User: The target is a transcriptional repressor from Bacteroidota: MSGQEKTKQYLRARKLKATPIRVELMQLFKDNGAALPYSDIQKNLSSYDRVTLYRTINALIDNGIVHKASTSGDEVYYALCSPECSNQCHHHEHIHFKCTKCNEVSCVQAQQSFEINIPGYQIDELSIEVKGMCKKCLV
The starting nanobody is: EVQLVESGGGLVQAGGSLGLSCSASGLTFSHYTMGWYRQAPGKQREFVARILSSGSTEYADTVKGRFTISRDNAKNTVYLQMNSLKPEDTAVYYCSSSLAYIFEYWGQGTLVTVSS

Predicted starting complex, target first:
Amino acid sequence: MSGQEKTKQYLRARKLKATPIRVELMQLFKDNGAALPYSDIQKNLSSYDRVTLYRTINALIDNGIVHKASTSGDEVYYALCSPECSNQCHHHEHIHFKCTKCNEVSCVQAQQSFEINIPGYQIDELSIEVKGMCKKCLV
Amino acid sequence: EVQLVESGGGLVQAGGSLGLSCSASGLTFSHYTMGWYRQAPGKQREFVARILSSGSTEYADTVKGRFTISRDNAKNTVYLQMNSLKPEDTAVYYCSSSLAYIFEYWGQGTLVTVSS
Repeated sequence: MSGQEKTKQYLRARKLKATPIRVELMQLFKDNGAALPYSDIQKNLSSYDRVTLYRTINALIDNGIVHKASTSGDEVYYALCSPECSNQCHHHEHIHFKCTKCNEVSCVQAQQSFEINIPGYQIDELSIEVKGMCKKCLV
Repeated sequence: EVQLVESGGGLVQAGGSLGLSCSASGLTFSHYTMGWYRQAPGKQREFVARILSSGSTEYADTVKGRFTISRDNAKNTVYLQMNSLKPEDTAVYYCSSSLAYIFEYWGQGTLVTVSS
């Protein structure tokens, strides 16, 4: 009981109506991890049409709950926002790591910072994809 | 329902060591960041240590080199090994779990008293 009610309270605290689809999407993250490919979202929420699903995802993005995480491959991931992967980091040092063994996508911090500067352009967002083996899978 | 239960608190002499553990239920443990916070009487709760789902660890400056956090995903348990304890380490220690700081849970706490 408390799991869905906690989710509803969280959404309401962010000034979002706790609609069924929003609650279901948040519960999917709660149960399956902080990052999900769109295909998993669509499959688990297949009773909703694609327009409603995209609108729901975008509402969570616009309210700073979820962000778009790009990985090299054929699919977009969506990830919960956290302090390690906050909106304040989205034009540098924002690294998404995809483990090729367990397929988990996580937001990680590089030991060495780097700057990307494109003369004459304002960079609003930087997303860096890394593939390999996560610490859990290396053991 | 998510439950976090701490154990291992007690009285220890300054310079001594103490190990805390926290057993978690009702969550997919391997996906959660686990952590320890502490609250001394009359003070605000402060961060002590955390261990991410990736296994990466972070420590408050005041405990670096003395405390070690670890996790056992098979047992749904997070540990805090506290060495070289000081009287200022006296506090109620709380276990925490977090998925992206959106799904956060807390234990009821275990008291650690370090006598001089």
Where is the site?

Reply: It spans the target's N-terminal helices, the loop at Gly33 and the stretch from Leu80 to Ser86. The structures are computed, so every binding effect is a prediction, not a measurement. Numbering runs sequentially along each chain, without an antibody scheme.

User: Does the binder hold more tightly with tyrosine in place of its CDR1 residue His31?

Reply: No, predicted binding is weaker. Neither version has a reliable pose, so contacts cannot explain why.

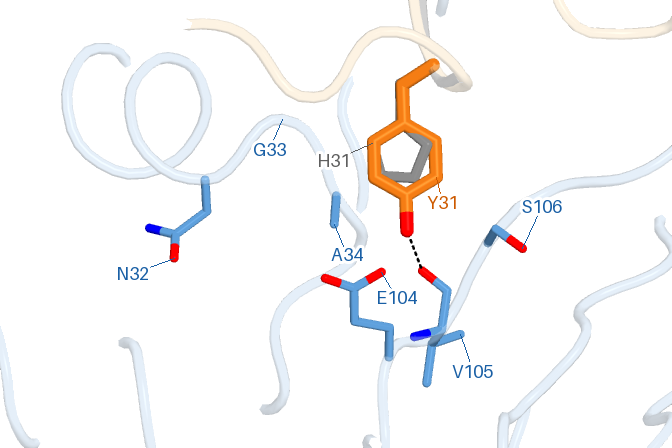
Tyrosine (orange) in place of His31 (gray), overlaid, with target residues including Asn32, Gly33 and Glu104 in blue. These views use one predicted model apiece and draw its polar contacts as dashes; some don't hold up in repeat predictions, and the text doesn't count them.

User: Does glutamate in place of Tyr32 weaken or strengthen binding?

Reply: It weakens predicted binding. CDR1 trades a ring for a negative charge, and the pose remains uncertain.

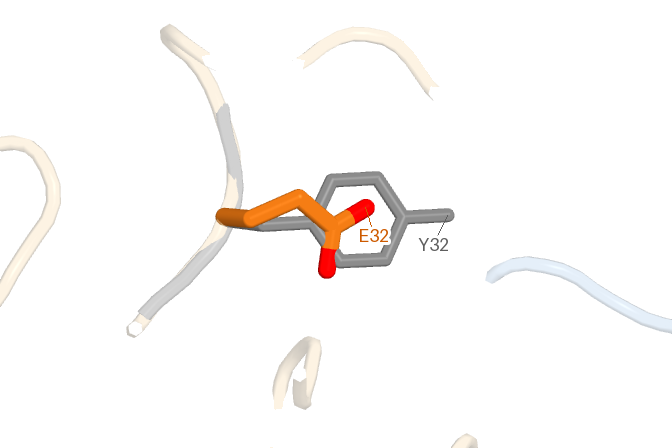
Glutamate in place of Tyr32, overlaid, with no target residue close enough to draw.

User: Evaluate lysine in place of Ser54.

Reply: Computed affinity decreases with this long, positive side chain in CDR2, again without dependable contacts to interpret. The starting sequence remains the working design.

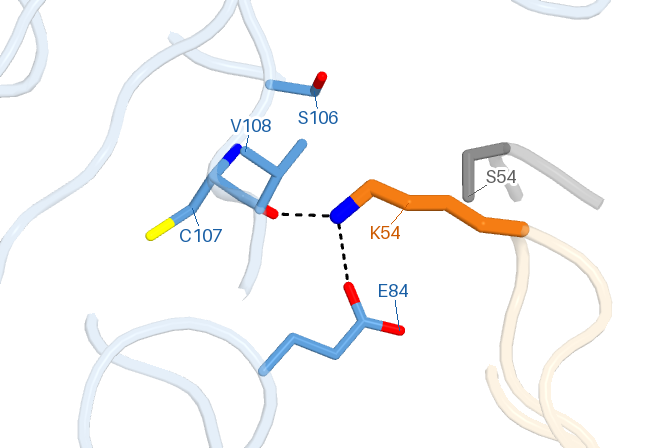
Lysine in place of Ser54, with target Glu84, Ser106 and Cys107.

User: Would asparagine in place of Thr28, tryptophan in place of Leu52, glycine in place of Ala100 and valine in place of Ile102 make binding worse or better?

Reply: Better, in the prediction, and a credible pose emerges. In CDR1, Asn28 hydrogen-bonds to the backbone of target Asn32. In CDR2, Trp52 lies against target Pro83, Glu84 and Gln109. In CDR3, Gly100 skims target Cys81 through Pro83, while Val102 meets target Tyr10 and Met26. All four replacements enter the working design, though none can be credited alone.

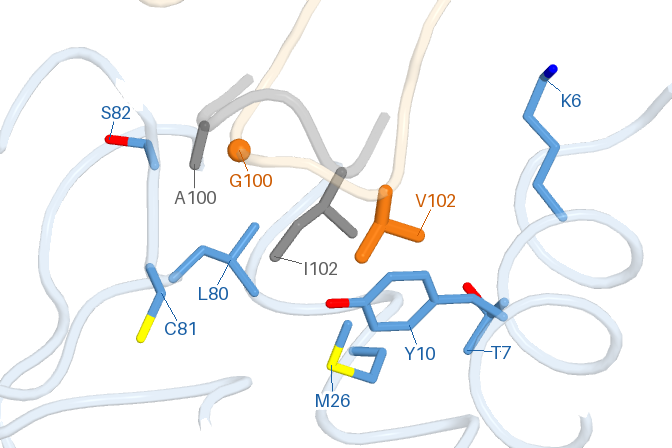
Valine in place of Ile102 and glycine in place of Ala100, with target Tyr10, Met26 and Cys81.

User: Is binding tighter with lysine in place of Phe103?

Reply: No, it is predicted to be far weaker, with no reliable pose. This CDR3 ring sits against target Gly3, Met26, Lys30 and Leu80, a largely nonpolar patch that probably accommodates a charge poorly.

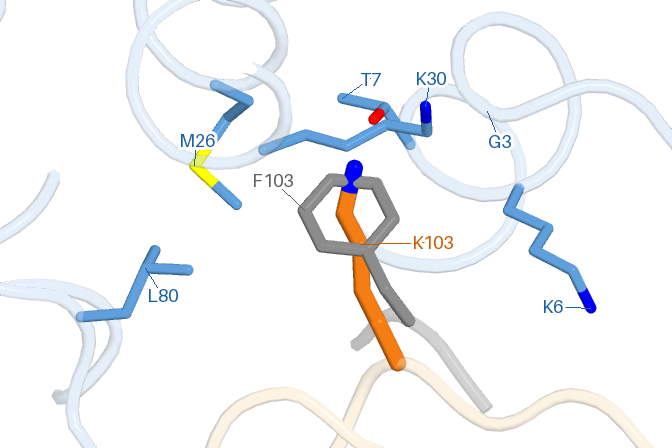
Lysine in place of Phe103, overlaid on the earlier pose, with target Met26, Lys30 and Leu80.

User: Do glycine in place of His31, leucine in place of Tyr32, isoleucine in place of Thr33 and tyrosine in place of Ser53 weaken or strengthen binding?

Reply: They greatly weaken modelled binding and leave the pose uncertain. In the working design, His31 rests on target Gly33 and Ala34, Ser53 hydrogen-bonds to target Glu84, and the other two only graze the target. This step isolates no single cause.

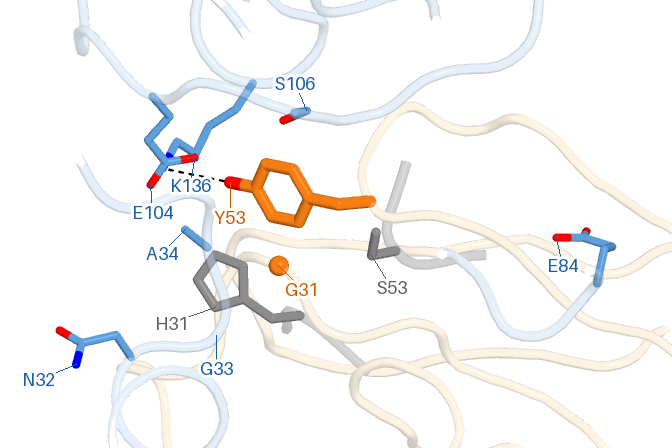
Glycine in place of His31 and tyrosine in place of Ser53, with target Gly33, Ala34 and Glu84.

User: Evaluate leucine in place of Ser98.

Reply: Predicted affinity increases. This CDR3 serine has no consistent contact, whereas leucine reaches target Pro83, plausibly covering its nonpolar ring. Binder Val102 also gains contact with target Lys6. Leu98 is kept.

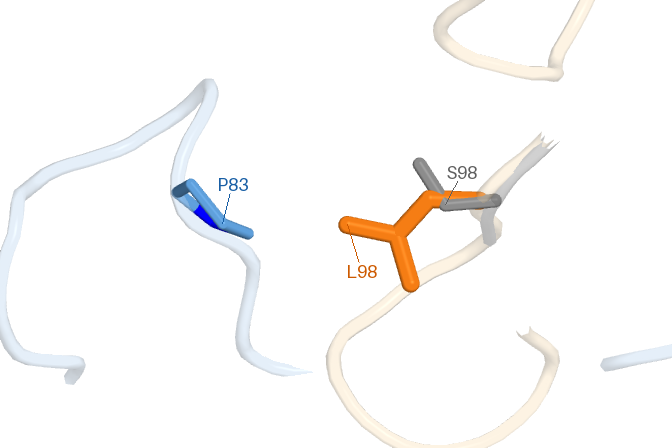
Leucine in place of Ser98, with target Pro83.

User: Would tryptophan in place of Tyr32 make binding worse or better?

Reply: Better, as modelled. Tyrosine only brushes target Lys30, while the broader indole settles against it, perhaps along the lysine's hydrocarbon stem. Binder Tyr105 now meets that lysine too, and framework Glu1 forms a salt bridge with it and touches target Ser2. Trp32 joins the working design.

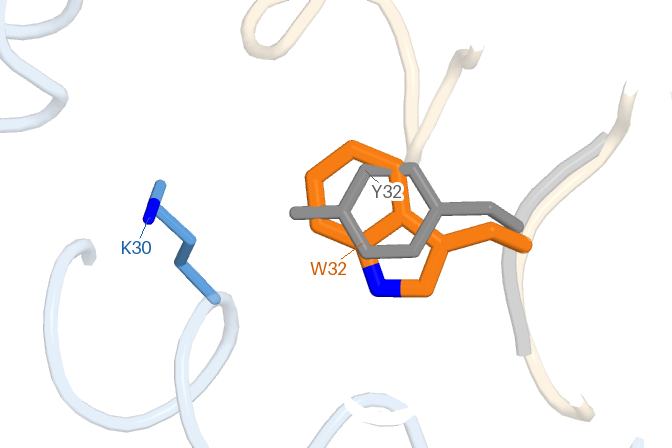
Tryptophan in place of Tyr32, with target Lys30.

User: Does proline in place of Phe103 give tighter binding?

Reply: No, expected binding is far weaker, and the pose is unresolved. Proline is nonpolar but short, and it restricts the backbone. Like lysine, it probably cannot reproduce the phenyl ring's fit against target Met26 and Leu80.

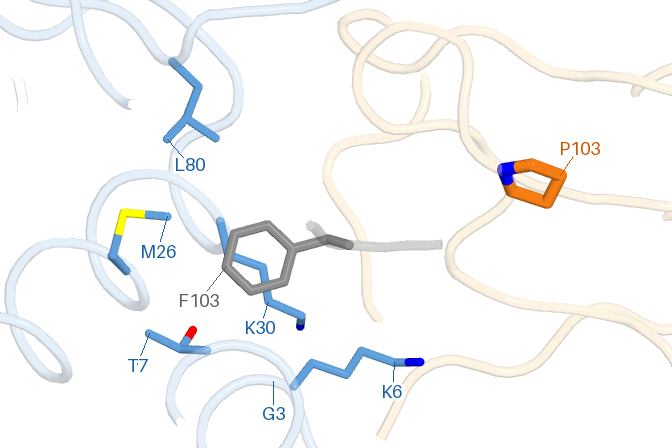
Proline in place of Phe103, overlaid on the earlier pose, with target Gly3, Met26 and Leu80.

User: Does arginine in place of Ser53 weaken or strengthen binding?

Reply: It weakens predicted binding. This CDR2 serine hydrogen-bonds to target Glu84 through both backbone and side chain. Arginine instead lies against that glutamate, forms a salt bridge and bonds to the backbone of target Gly33. Pairing charges through a long, flexible side chain may not repay the loss of serine's close fit.

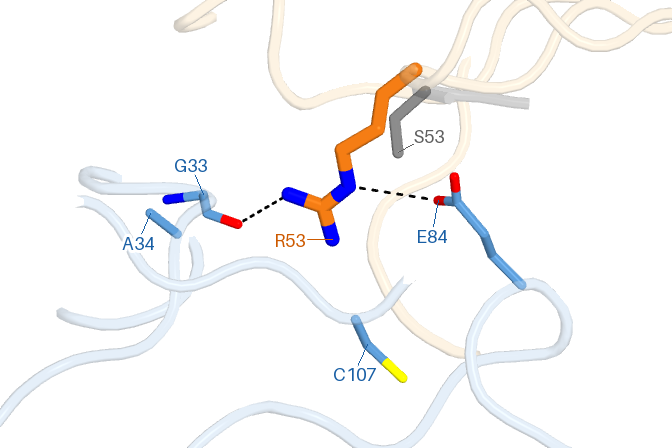
Arginine in place of Ser53, with target Gly33 and Glu84.

User: Evaluate threonine in place of Asn28, tyrosine in place of Trp52, asparagine in place of Ser54 and threonine in place of Leu99.

Reply: Computed affinity falls sharply, and no trustworthy pose remains. Besides the contacts of Asn28 and Trp52, this step puts at risk Ser54's hydrogen bonds to target Glu84 and Lys135, and Leu99's fit against target Lys30, Gly33 and Leu80. Any of these could matter.

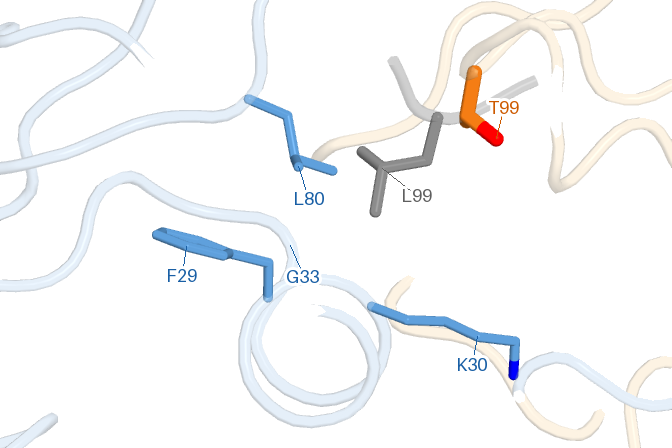
Threonine in place of Leu99, overlaid on the earlier pose, with target Lys30, Gly33 and Leu80.

User: Would arginine in place of Tyr101 make binding worse or better?

Reply: Far worse, by prediction, with the pose in doubt. This CDR3 tyrosine lies along target Cys81 through Pro83 and hydrogen-bonds to the backbone of target Ser82. Arginine can donate hydrogen bonds but probably cannot match the ring's shape.

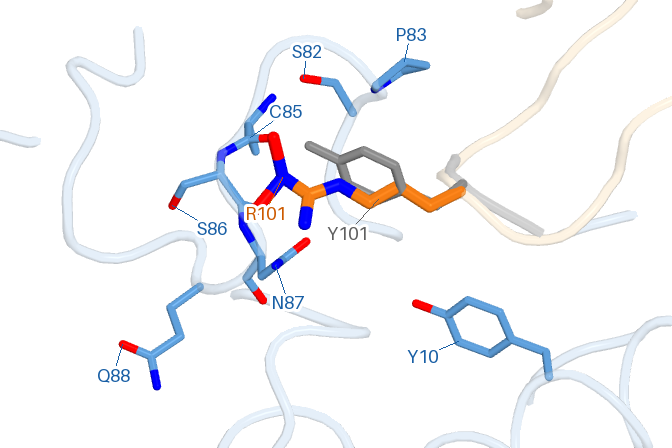
Arginine in place of Tyr101, with target Tyr10, Ser82 and Pro83.

User: Is binding tighter with valine in place of Gly26, arginine in place of Ser53, alanine in place of Ser56 and tyrosine in place of Leu98?

Reply: No, modelled binding is far weaker. Positions 26 and 56 lose glancing contacts, and position 98 loses target Pro83. Arg53 again pairs with target Glu84, but Ser54 loses its backbone bond there. New CDR1 contacts with target Asp31 and Glu104 apparently do not compensate.

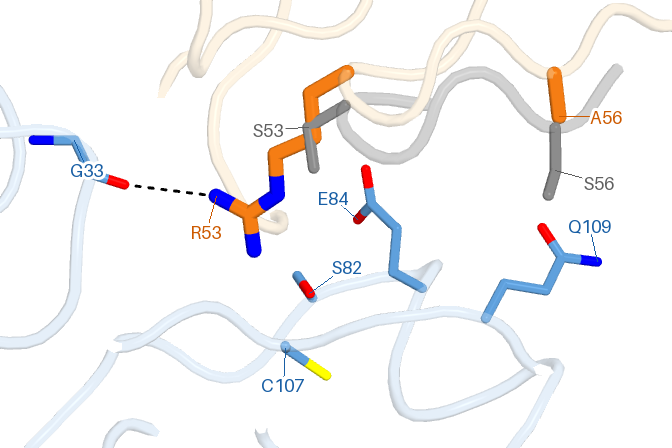
Arginine in place of Ser53 and alanine in place of Ser56, with target Gly33, Glu84 and Gln109.

User: Does tryptophan in place of Val102 weaken or strengthen binding?

Reply: It greatly weakens predicted binding. Valine sits against target Lys6 and Tyr10, and tryptophan against target Thr7, Tyr10 and Met26. Meanwhile, binder Glu1 loses target Ser2 and Lys30, and Leu98 loses target Pro83, suggesting that the bulk disturbs the wider fit.

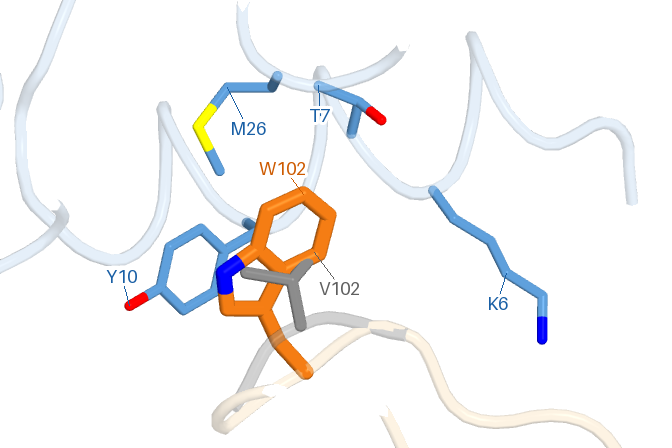
Tryptophan in place of Val102, with target Lys6, Thr7, Tyr10 and Met26.

User: Evaluate glutamine in place of Val102.

Reply: Expected affinity drops steeply. Glutamine hydrogen-bonds to target Tyr10 and the backbone of target Ile65, but the pose shifts, separating binder Glu1 from target Ser2 and binder Phe103 from target Gly3. Satisfying the longer, polar side chain may cost more than it gains.

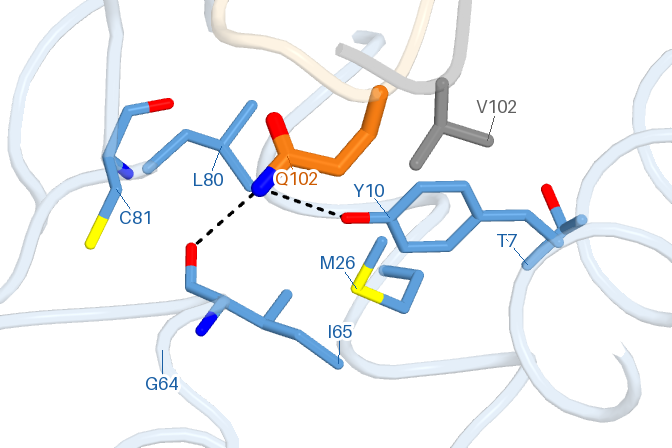
Glutamine in place of Val102, with target Tyr10, Met26 and Ile65.

User: Would arginine in place of Trp52, asparagine in place of Ser54 and phenylalanine in place of both Leu99 and Val102 make binding worse or better?

Reply: Far worse, as computed, with no dependable pose. CDR2 changes where it meets target Pro83 and Glu84, while CDR3 grows bulkier beside target Leu80 and Tyr10. Crowding is plausible, but the effects cannot be separated.

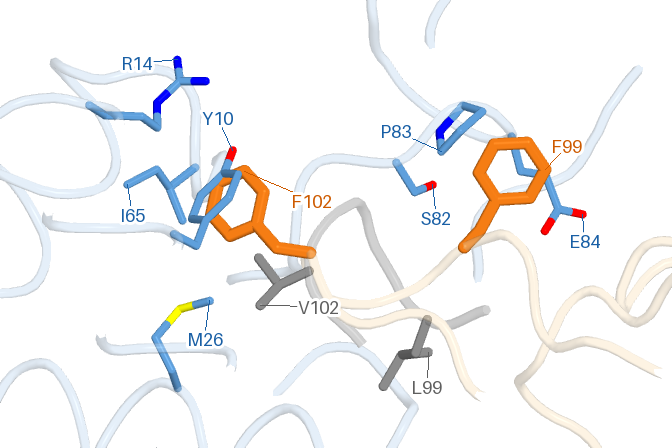
Phenylalanine in place of Leu99 and Val102, overlaid on the earlier pose, with target Tyr10, Met26 and Pro83.

User: Does tryptophan in place of Tyr105 give tighter binding?

Reply: No, predicted binding is essentially unchanged. Either CDR3 ring rests against target Lys6 and Lys30, and tryptophan's added contact with target Gly3 brings no evident benefit. Tyr105 stays.

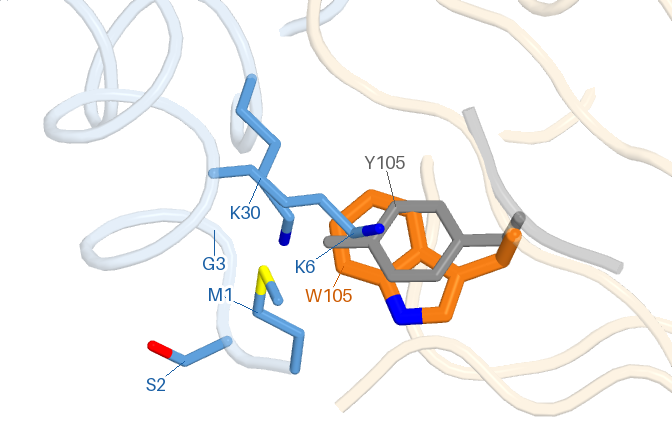
Tryptophan in place of Tyr105, with target Gly3, Lys6 and Lys30.

User: Do arginine in place of both Gly26 and Thr33, alanine in place of Tyr101 and threonine in place of Phe103 weaken or strengthen binding?

Reply: They greatly weaken modelled binding, and the pose becomes unreliable. CDR1 gains charges at marginal contacts, while CDR3 loses the rings facing target Pro83 and Met26. That agrees with earlier steps at 101 and 103, though the arginines may contribute.

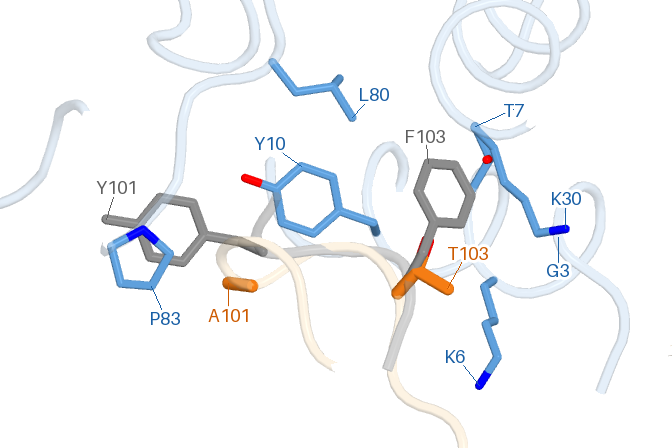
Alanine in place of Tyr101 and threonine in place of Phe103, overlaid on the earlier pose, with target Lys30, Leu80 and Pro83.

User: Which design is best overall?

Reply: The working design carrying Asn28, Trp32, Trp52, Leu98, Gly100 and Val102: EVQLVESGGGLVQAGGSLGLSCSASGLNFSHWTMGWYRQAPGKQREFVARIWSSGSTEYADTVKGRFTISRDNAKNTVYLQMNSLKPEDTAVYYCSSLLGYVFEYWGQGTLVTVSS
It is predicted to bind far better than the start, with moderate confidence in its interface.

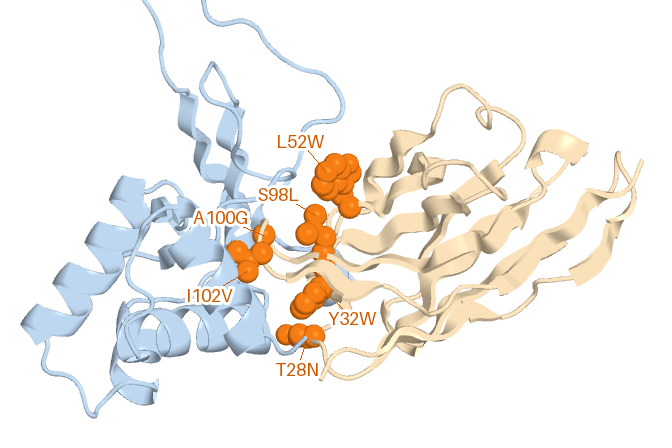
The final complex, with the target pale blue, the binder pale orange and side chains that differ from the start as orange spheres.

User: What does this target want from a binder?

Reply: The predictions favor a largely hydrophobic CDR3: Phe103 against target Met26 and Leu80, Leu99 alongside, Tyr101 and Leu98 against target Pro83, and compact Val102 beside target Tyr10. They also favor a broad ring at binder position 32 against target Lys30, while position 105 accepts tyrosine or tryptophan. In CDR2, Trp52 covers target Pro83 and small, polar Ser53 and Ser54 bond to target Glu84, although the individual contributions of Trp52, Ser54 and Leu99 are less certain.

The predictions argue against removing the binder's rings at 101 and 103, placing bulky or polar residues at 102, or trading Ser53 for a salt bridge. A new contact can cost more than it adds if it disturbs the existing fit.